A minibinder for a putative bacterial DNA-binding protein

The surface this binder covers is made mostly of helices, with an adjoining loop. It offers a hydrophobic patch of valine, proline and leucine, several small alanines, and a scattering of charged side chains. It belongs to our target, a putative DNA-binding protein from bacteria.

The target sequence: MPPSTVAALAQLGADLAVARLRRKESLKTWAKRMGISVPTLLRLEAGEPSVSLGVLATALWLIGRDQALATLATPKEDRGALELDVRQAEDLGRARVRATTRAKMKKAAMRQTQPEGEAGP

The starting binder, 71 residues long: SEEERRAMAEALMRAANRGKELGIFKEDDMKLVKVVVDSFLRTGNLKNFIRQSRDVFKDALEEYEEELEAA

Co-folded model of the target and the binder:
Amino acid sequence: MPPSTVAALAQLGADLAVARLRRKESLKTWAKRMGISVPTLLRLEAGEPSVSLGVLATALWLIGRDQALATLATPKEDRGALELDVRQAEDLGRARVRATTRAKMKKAAMRQTQPEGEAGP
Amino acid sequence: SEEERRAMAEALMRAANRGKELGIFKEDDMKLVKVVVDSFLRTGNLKNFIRQSRDVFKDALEEYEEELEAA
Repeated sequence: MPPSTVAALAQLGADLAVARLRRKESLKTWAKRMGISVPTLLRLEAGEPSVSLGVLATALWLIGRDQALATLATPKEDRGALELDVRQAEDLGRARVRATTRAKMKKAAMRQTQPEGEAGP
Repeated sequence: SEEERRAMAEALMRAANRGKELGIFKEDDMKLVKVVVDSFLRTGNLKNFIRQSRDVFKDALEEYEEELEAA
């Protein structure tokens, strides 16, 4: 899996754990409310990719956010998706701007190719 | 490092085994600890390891204390 996807799943799992803890719910009680085992809940809150989509959807339903799943991949580019696409582009643009700025500063400071051996640990 | 991950995982397993010897941890709690350890060895996610370890131990201790009060 891409590193950004791994990080996103880990963040989502951690945020789901926070949502449970803010409600003062134990692992056991929350797992029962979701209809899953506690081991499965631990894997979900760790952001493990092997957790089923249904488990994720149930967790979001339990905290009142299941509607968000229905909108994650709407074809909004033609009409009403422009603001979401702009926000996603802004987030990616900030990351790319930071990478581009770093590359430009390296290029400006050095007029030579970074050798492969120099890039070693 | 992987060496550090193994050392931390082994330390958690030792604490869990001690909790089982003391009657605080049940077989289900030991199963949960193994899930936490396995996730950490695979991912190296230290924040998750700390949170889940605390969560599992806290829940087990609270249940144990409730059992003592009920007795």

Every structure and outcome here is a computer's prediction about the interface, and none is a laboratory measurement. The binder meets the target with its second and third helices. Each step makes an edit to the best design so far, initially the starting binder, and is judged against that design.

Is Arg51→Leu, in the binder's third helix, expected to raise affinity?

Prediction: No, it reduces affinity sharply. Arg51 lies against the target's Ala17 and hydrogen bonds to the backbone of its Glu45. With leucine, the binder has no reliable placement on the target. Leucine could plausibly pack against an alanine, but it lacks arginine's reach and hydrogen-bonding tip, which may be what matters. Arg51 stays.

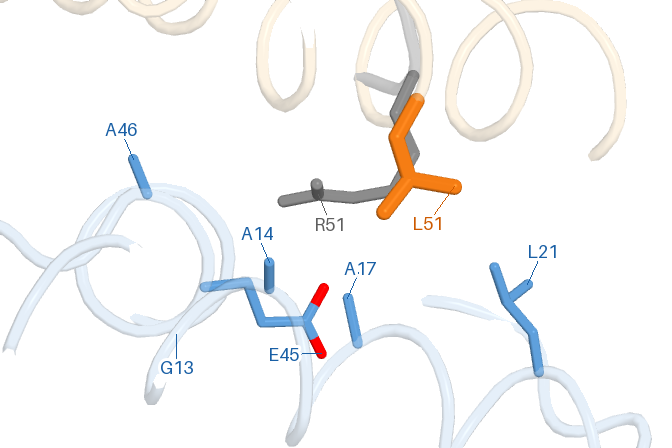
Arg51→Leu near the target's Ala17 and Glu45, with the old side chain in gray, the new one in orange and target residues in blue. Only one of the repeated predictions is pictured each time, with dashes for its possible hydrogen bonds; a bond that most other predictions lack is treated as absent in the text.

Does Leu32→Phe, in the second helix, improve recognition of the target?

Prediction: No, recognition becomes much worse. The binder's Leu32 nestles against the target's hydrophobic patch of Val38, Pro39 and Leu42, whereas the phenylalanine variant finds no convincing pose. Both side chains are hydrophobic, so the likely difficulty is fitting a larger, rigid ring into the same space. We keep leucine.

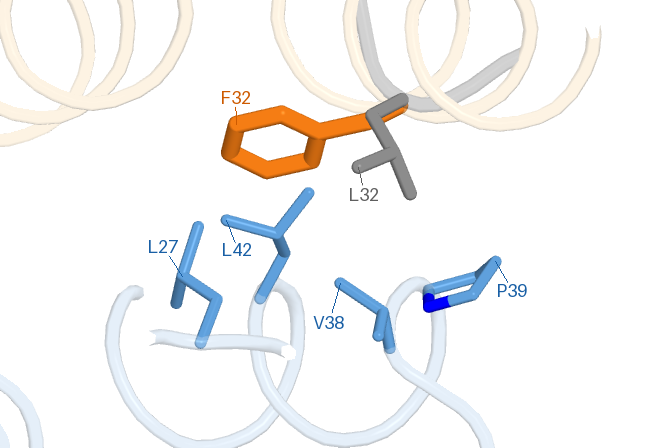
Leu32→Phe, overlaid on the earlier pose, beside the target's Val38, Pro39 and Leu42.

Would you say Leu32→Gln tends to improve or spoil binding?

Prediction: It tends to spoil it badly, and no dependable complex emerges. Glutamine is nearer to leucine in size, but it brings a polar amide to the target's Val38, Pro39 and Leu42. Burying an amide without hydrogen-bond partners is costly, which probably counts against it here. The edit is dropped.

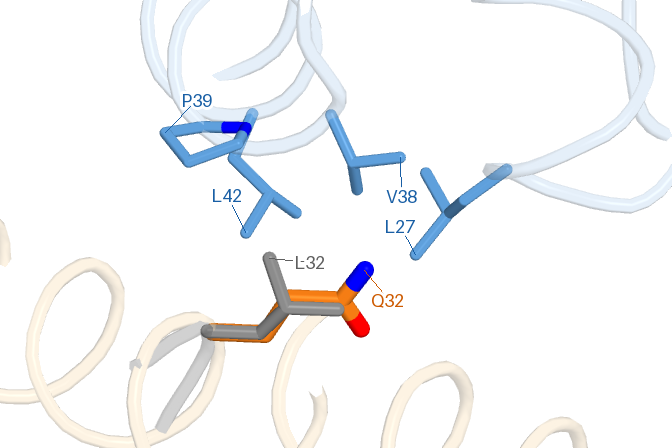
Leu32→Gln on the earlier pose, with the target's Val38, Pro39 and Leu42.

What is your best estimate: does Val36→Arg strengthen, weaken or preserve binding?

Prediction: It weakens it greatly, by this estimate. Val36, a helical turn beyond Leu32 in the binder, also rests on the target's Leu42. Arginine leaves the docking uncertain, presumably because a long, charged side chain suits this close hydrophobic contact poorly. Valine remains.

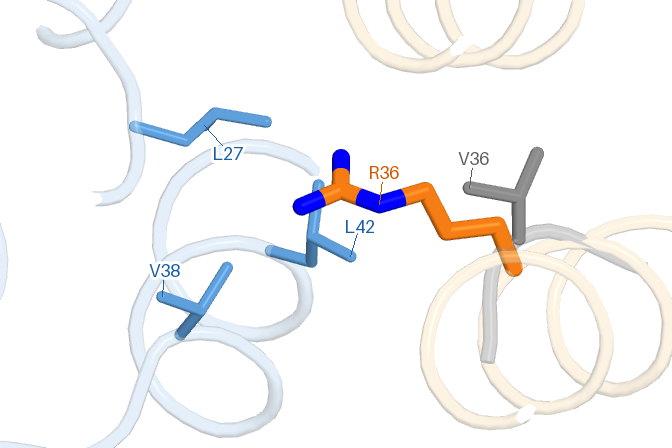
Val36→Arg, placed on the earlier pose, near the target's Val38 and Leu42.

Is Gln52→Val, in the third helix, a predicted gain in affinity?

Prediction: No, affinity falls steeply. The binder's Gln52 both packs against the target's Leu42 and hydrogen bonds to that residue's backbone. The valine variant settles into no clear pose. Its short side chain cannot make the hydrogen bond and is less comfortable in a helix, and either could contribute. We retain glutamine.

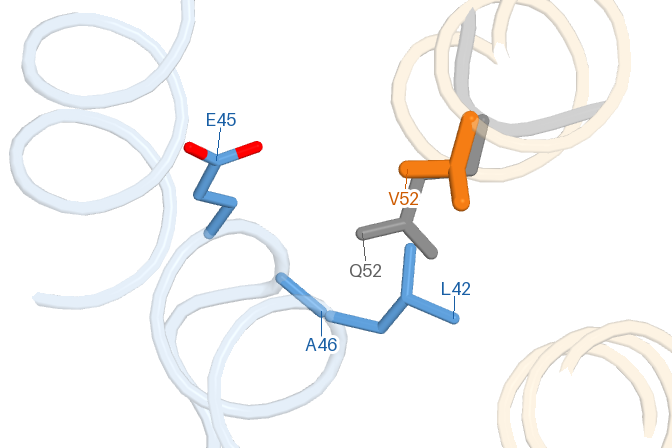
Gln52→Val superimposed on the earlier pose, with the target's Leu42, Glu45 and Ala46.

Does Arg51→Phe give the binder better recognition of the target?

Prediction: No, recognition worsens greatly, and the binder again cannot be placed with confidence. Phenylalanine offers a broad face for the target's Ala17, but nothing to replace arginine's hydrogen bond to the backbone of the target's Glu45. Taken with leucine, it suggests that hydrophobic packing alone is insufficient here. Arginine is kept.

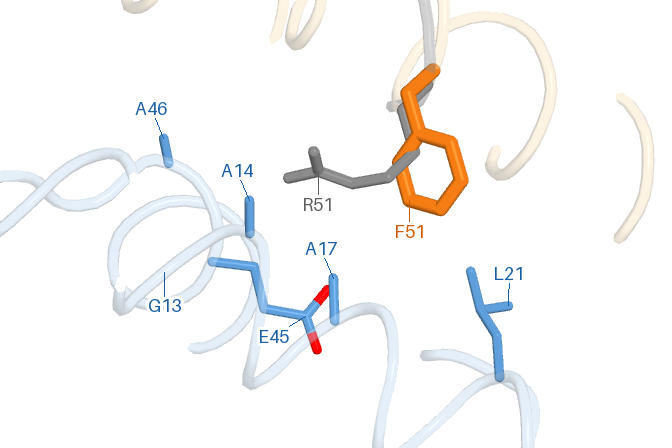
Arg51→Phe on the earlier pose, near the target's Ala17 and Glu45.

Can you tell me whether Glu63→Phe, farther along the third helix, tends to help or harm binding?

Prediction: It tends to harm it. The binder's Glu63 forms a salt bridge with the target's Lys28. Phenylalanine still packs against that lysine, but the pairing of opposite charges is gone, and the ring's contact is apparently a poorer substitute. Glu63 stays.

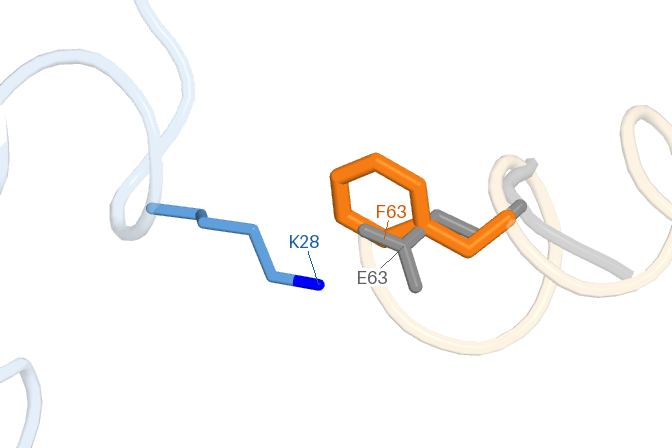
Glu63→Phe beside the target's Lys28.

By your estimate, does Asp55→Val strengthen, weaken or preserve binding?

Prediction: It weakens it severely. In the binder's third helix, Asp55 forms a salt bridge with the target's Arg20 and touches its Leu27, while lying near the like charge of its Glu45. Valine yields no trustworthy pose. Removing the acid would relieve any repulsion, but losing the salt bridge seems to matter far more. The edit is discarded.

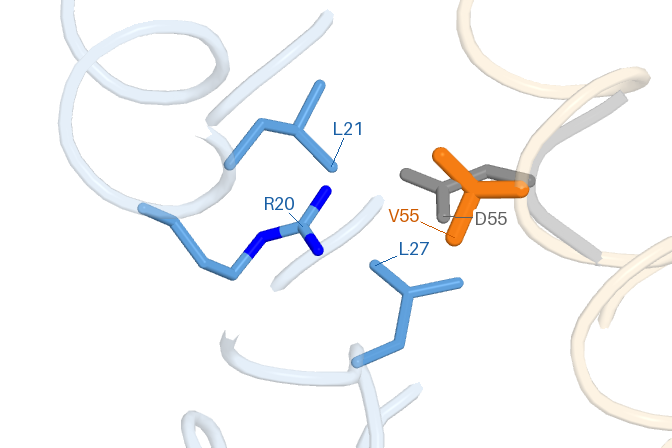
Asp55→Val, overlaid on the earlier pose, with the target's Arg20, Leu21 and Leu27.

Should we expect higher affinity from Val35→Gln, in the second helix?

Prediction: No, affinity drops a long way. The binder's Val35 sits against the target's Leu42 and Arg43, and with glutamine no well-defined complex appears. An arginine neighbour might seem to invite a polar partner, but its stem is hydrocarbon, and a compact nonpolar side chain probably fits better there. We keep valine.

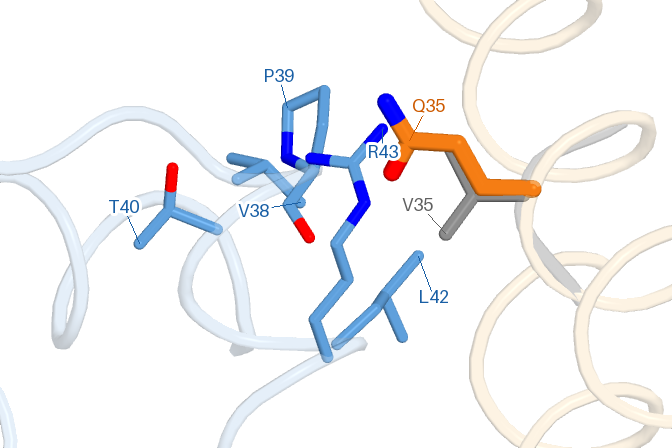
Val35→Gln on the earlier pose, beside the target's Pro39, Leu42 and Arg43.

Does Val35→Lys lead to improved recognition?

Prediction: No, recognition is far poorer, with no credible placement. Like glutamine, lysine puts a longer, polar-tipped side chain where valine meets the target's Leu42 and Arg43. Repulsion from that arginine may add to the trouble, although neutral glutamine's result suggests charge is not the whole explanation. Val35 remains.

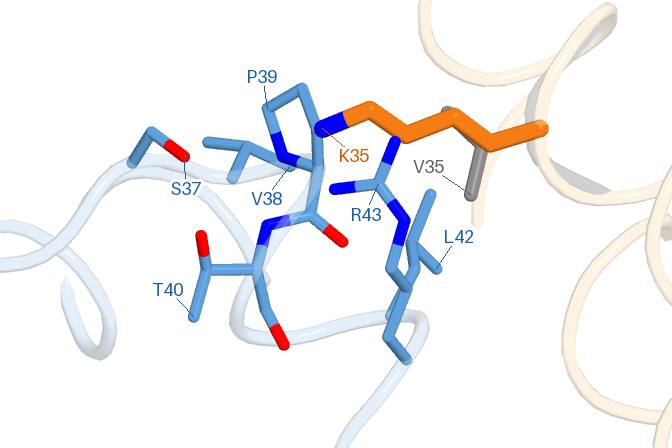
Val35→Lys placed on the earlier pose, near the target's Pro39, Leu42 and Arg43.

Would you say Asp55→Glu tends to improve or spoil binding?

Prediction: It tends to improve it. Glutamate keeps the salt bridge with the target's Arg20 and the contact with its Leu27, and the close approach to its Glu45 no longer appears. The extra methylene may let the acid find a more comfortable position. There are losses too: the binder's Val56 leaves the target's Leu42, and the binder's Asp59 gives up its contact with the target's Ser26 and its hydrogen bond to the Leu27 backbone. Even so, this becomes the best design so far, and Glu55 is carried forward.

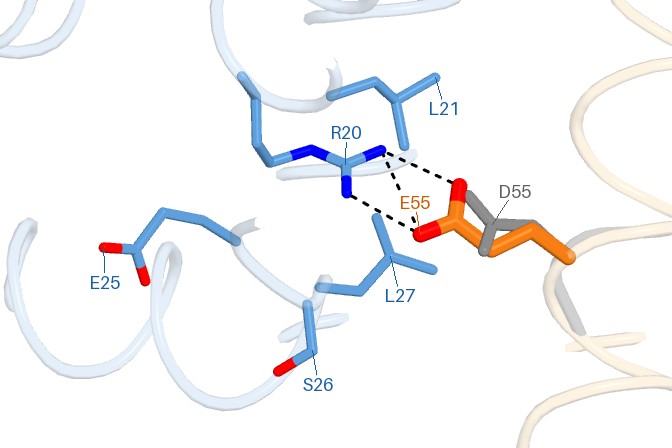
Asp55→Glu, with the old binder laid onto the new pose, near the target's Arg20, Ser26 and Leu27.

What would you estimate for Leu32→Asn: stronger, weaker or unchanged binding?

Prediction: Much weaker, by this estimate. Leucine's packing on the target's Val38, Pro39 and Leu42 gives way to an unresolved pose. Asparagine branches much as leucine does, but it is polar and a poorer helix former, so a similar outline seems not to be enough. We keep leucine.

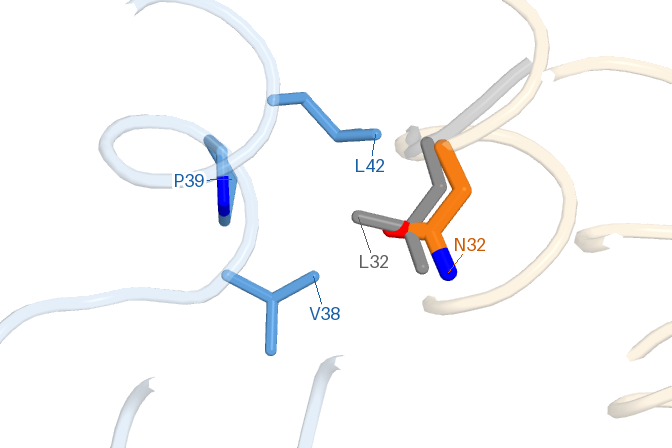
Leu32→Asn on the earlier pose, with the target's Val38, Pro39 and Leu42.

Is Leu32→Ala expected to bring a gain in affinity?

Prediction: No, it brings a large loss, and the binder has no secure position. Alanine is nonpolar and favors helices, but is probably too small to cover the target's Val38, Pro39 and Leu42. Together, the edits here suggest a need for both leucine's size and its hydrophobicity. Leu32 stays.

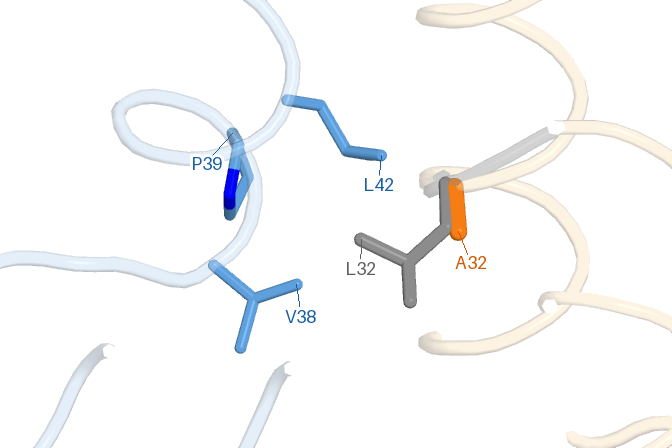
Leu32→Ala superimposed on the earlier pose, beside the target's Val38, Pro39 and Leu42.

Does Glu55→Lys improve recognition of the target?

Prediction: No, recognition deteriorates sharply. Glutamate pairs with the target's Arg20 and rests on its Leu27, while lysine would present a positive charge to that arginine and gives no reliable pose. With valine also faring poorly, the likeliest reading is that this position needs an acid. Glu55 is retained.

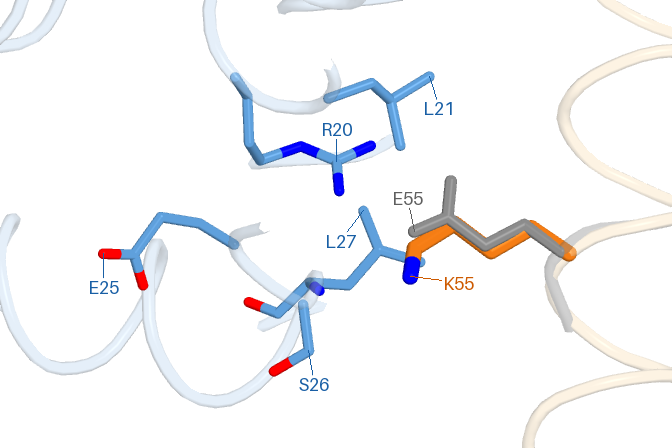
Glu55→Lys, overlaid on the earlier pose, near the target's Arg20 and Leu27.

Can you tell me whether Arg54→Asn, in the third helix, tends to help or harm binding?

Prediction: It tends to harm it greatly. The binder's Arg54 has no persistent contact with the target, yet the asparagine variant cannot be docked convincingly. The contacts do not explain this, though a less stable helix is one possibility. Arginine stays.

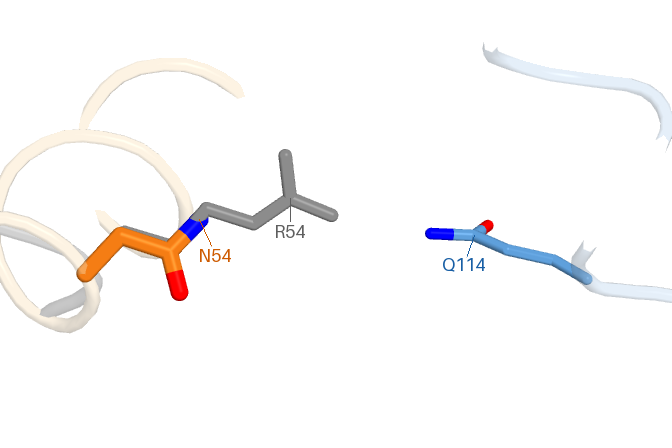
Arg54→Asn on the earlier pose, with the target's Gln114.

By your best estimate, does Arg42→Tyr, in the binder's second helix, strengthen, weaken or preserve binding?

Prediction: It strengthens it. Arginine forms a salt bridge with Glu48 in the target's loop, whereas tyrosine packs against the neighbouring Pro49, and the pose shifts. The binder's Ser39 now meets the target's Glu48, and the binder's Asn45 touches the target's Ala10. The binder's Asn48 trades its packing on the target's Ala46 for a hydrogen bond to the Ala10 backbone. Aromatic rings sit well against proline, but the gain may owe as much to the wider rearrangement. Tyr42 joins Glu55 in the best design so far.

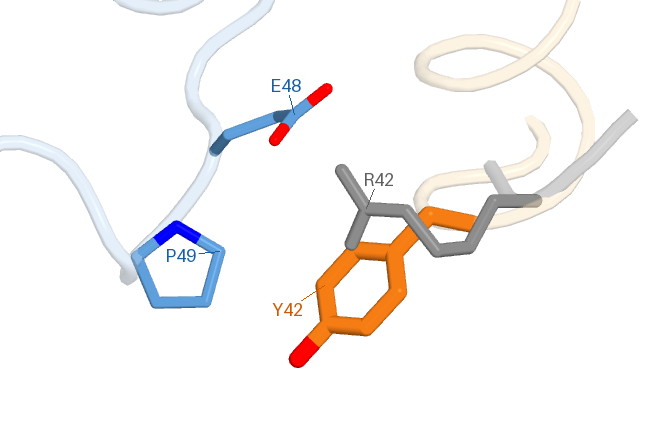
Arg42→Tyr beside the target's Glu48 and Pro49.

Is Asp59→Glu, in the third helix, a predicted gain in affinity?

Prediction: No, affinity is about unchanged. The binder's Asp59 now only grazes the target's Leu27. The longer glutamate packs against the target's Ser26 and Leu27 and hydrogen bonds to the Leu27 backbone. These added contacts bring no clear benefit, and we cannot tell from them why. The edit is not carried forward.

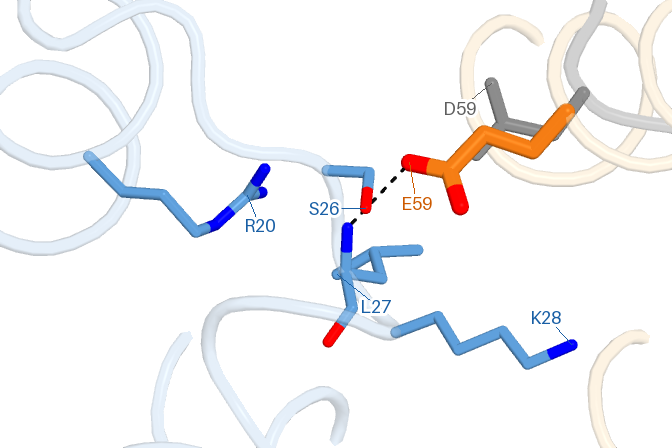
Asp59→Glu near the target's Ser26 and Leu27.

The best design overall carries Asp55→Glu and Arg42→Tyr. It is predicted to bind far better than the starting binder, with a confidently modelled interface.

Its sequence: SEEERRAMAEALMRAANRGKELGIFKEDDMKLVKVVVDSFLYTGNLKNFIRQSREVFKDALEEYEEELEAA

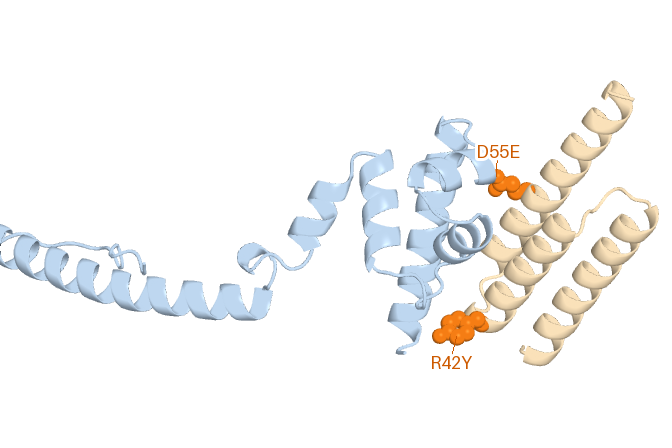
The whole final complex, with the target in pale blue, the binder in pale orange and the side chains that differ from the start as orange spheres.

What, then, does this target want from a binder? The predictions favor a closely fitted hydrophobic centre, with the binder's Leu32, Val35 and Val36 gathered around the target's Leu42, and Leu32 also covering the target's Val38 and Pro39. In the final model, the binder's Val56 is back against Leu42 as well. Beside this centre they favor side chains that can hydrogen bond to the target's backbone, with Gln52 reaching its Leu42 and Arg51 its Glu45.

They also favor acids facing the target's Arg20 and Lys28, at binder positions 55 and 63. Glutamate is preferred to aspartate at 55, although the target's Glu45 is close again in the final model, so relief of repulsion is a doubtful explanation. At binder position 42, tyrosine against the target's Pro49 is preferred to arginine's salt bridge, in a pose where the binder's Ser39, Asn45 and Asn48 also take part.

The predictions argue against polar or charged residues in the hydrophobic centre, a ring or an alanine at binder position 32, hydrophobic replacements for the polar anchors at 51, 52, 55 and 63, and a positive charge at 55. They also favor keeping the binder's Arg54, even though it makes no lasting contact with the target.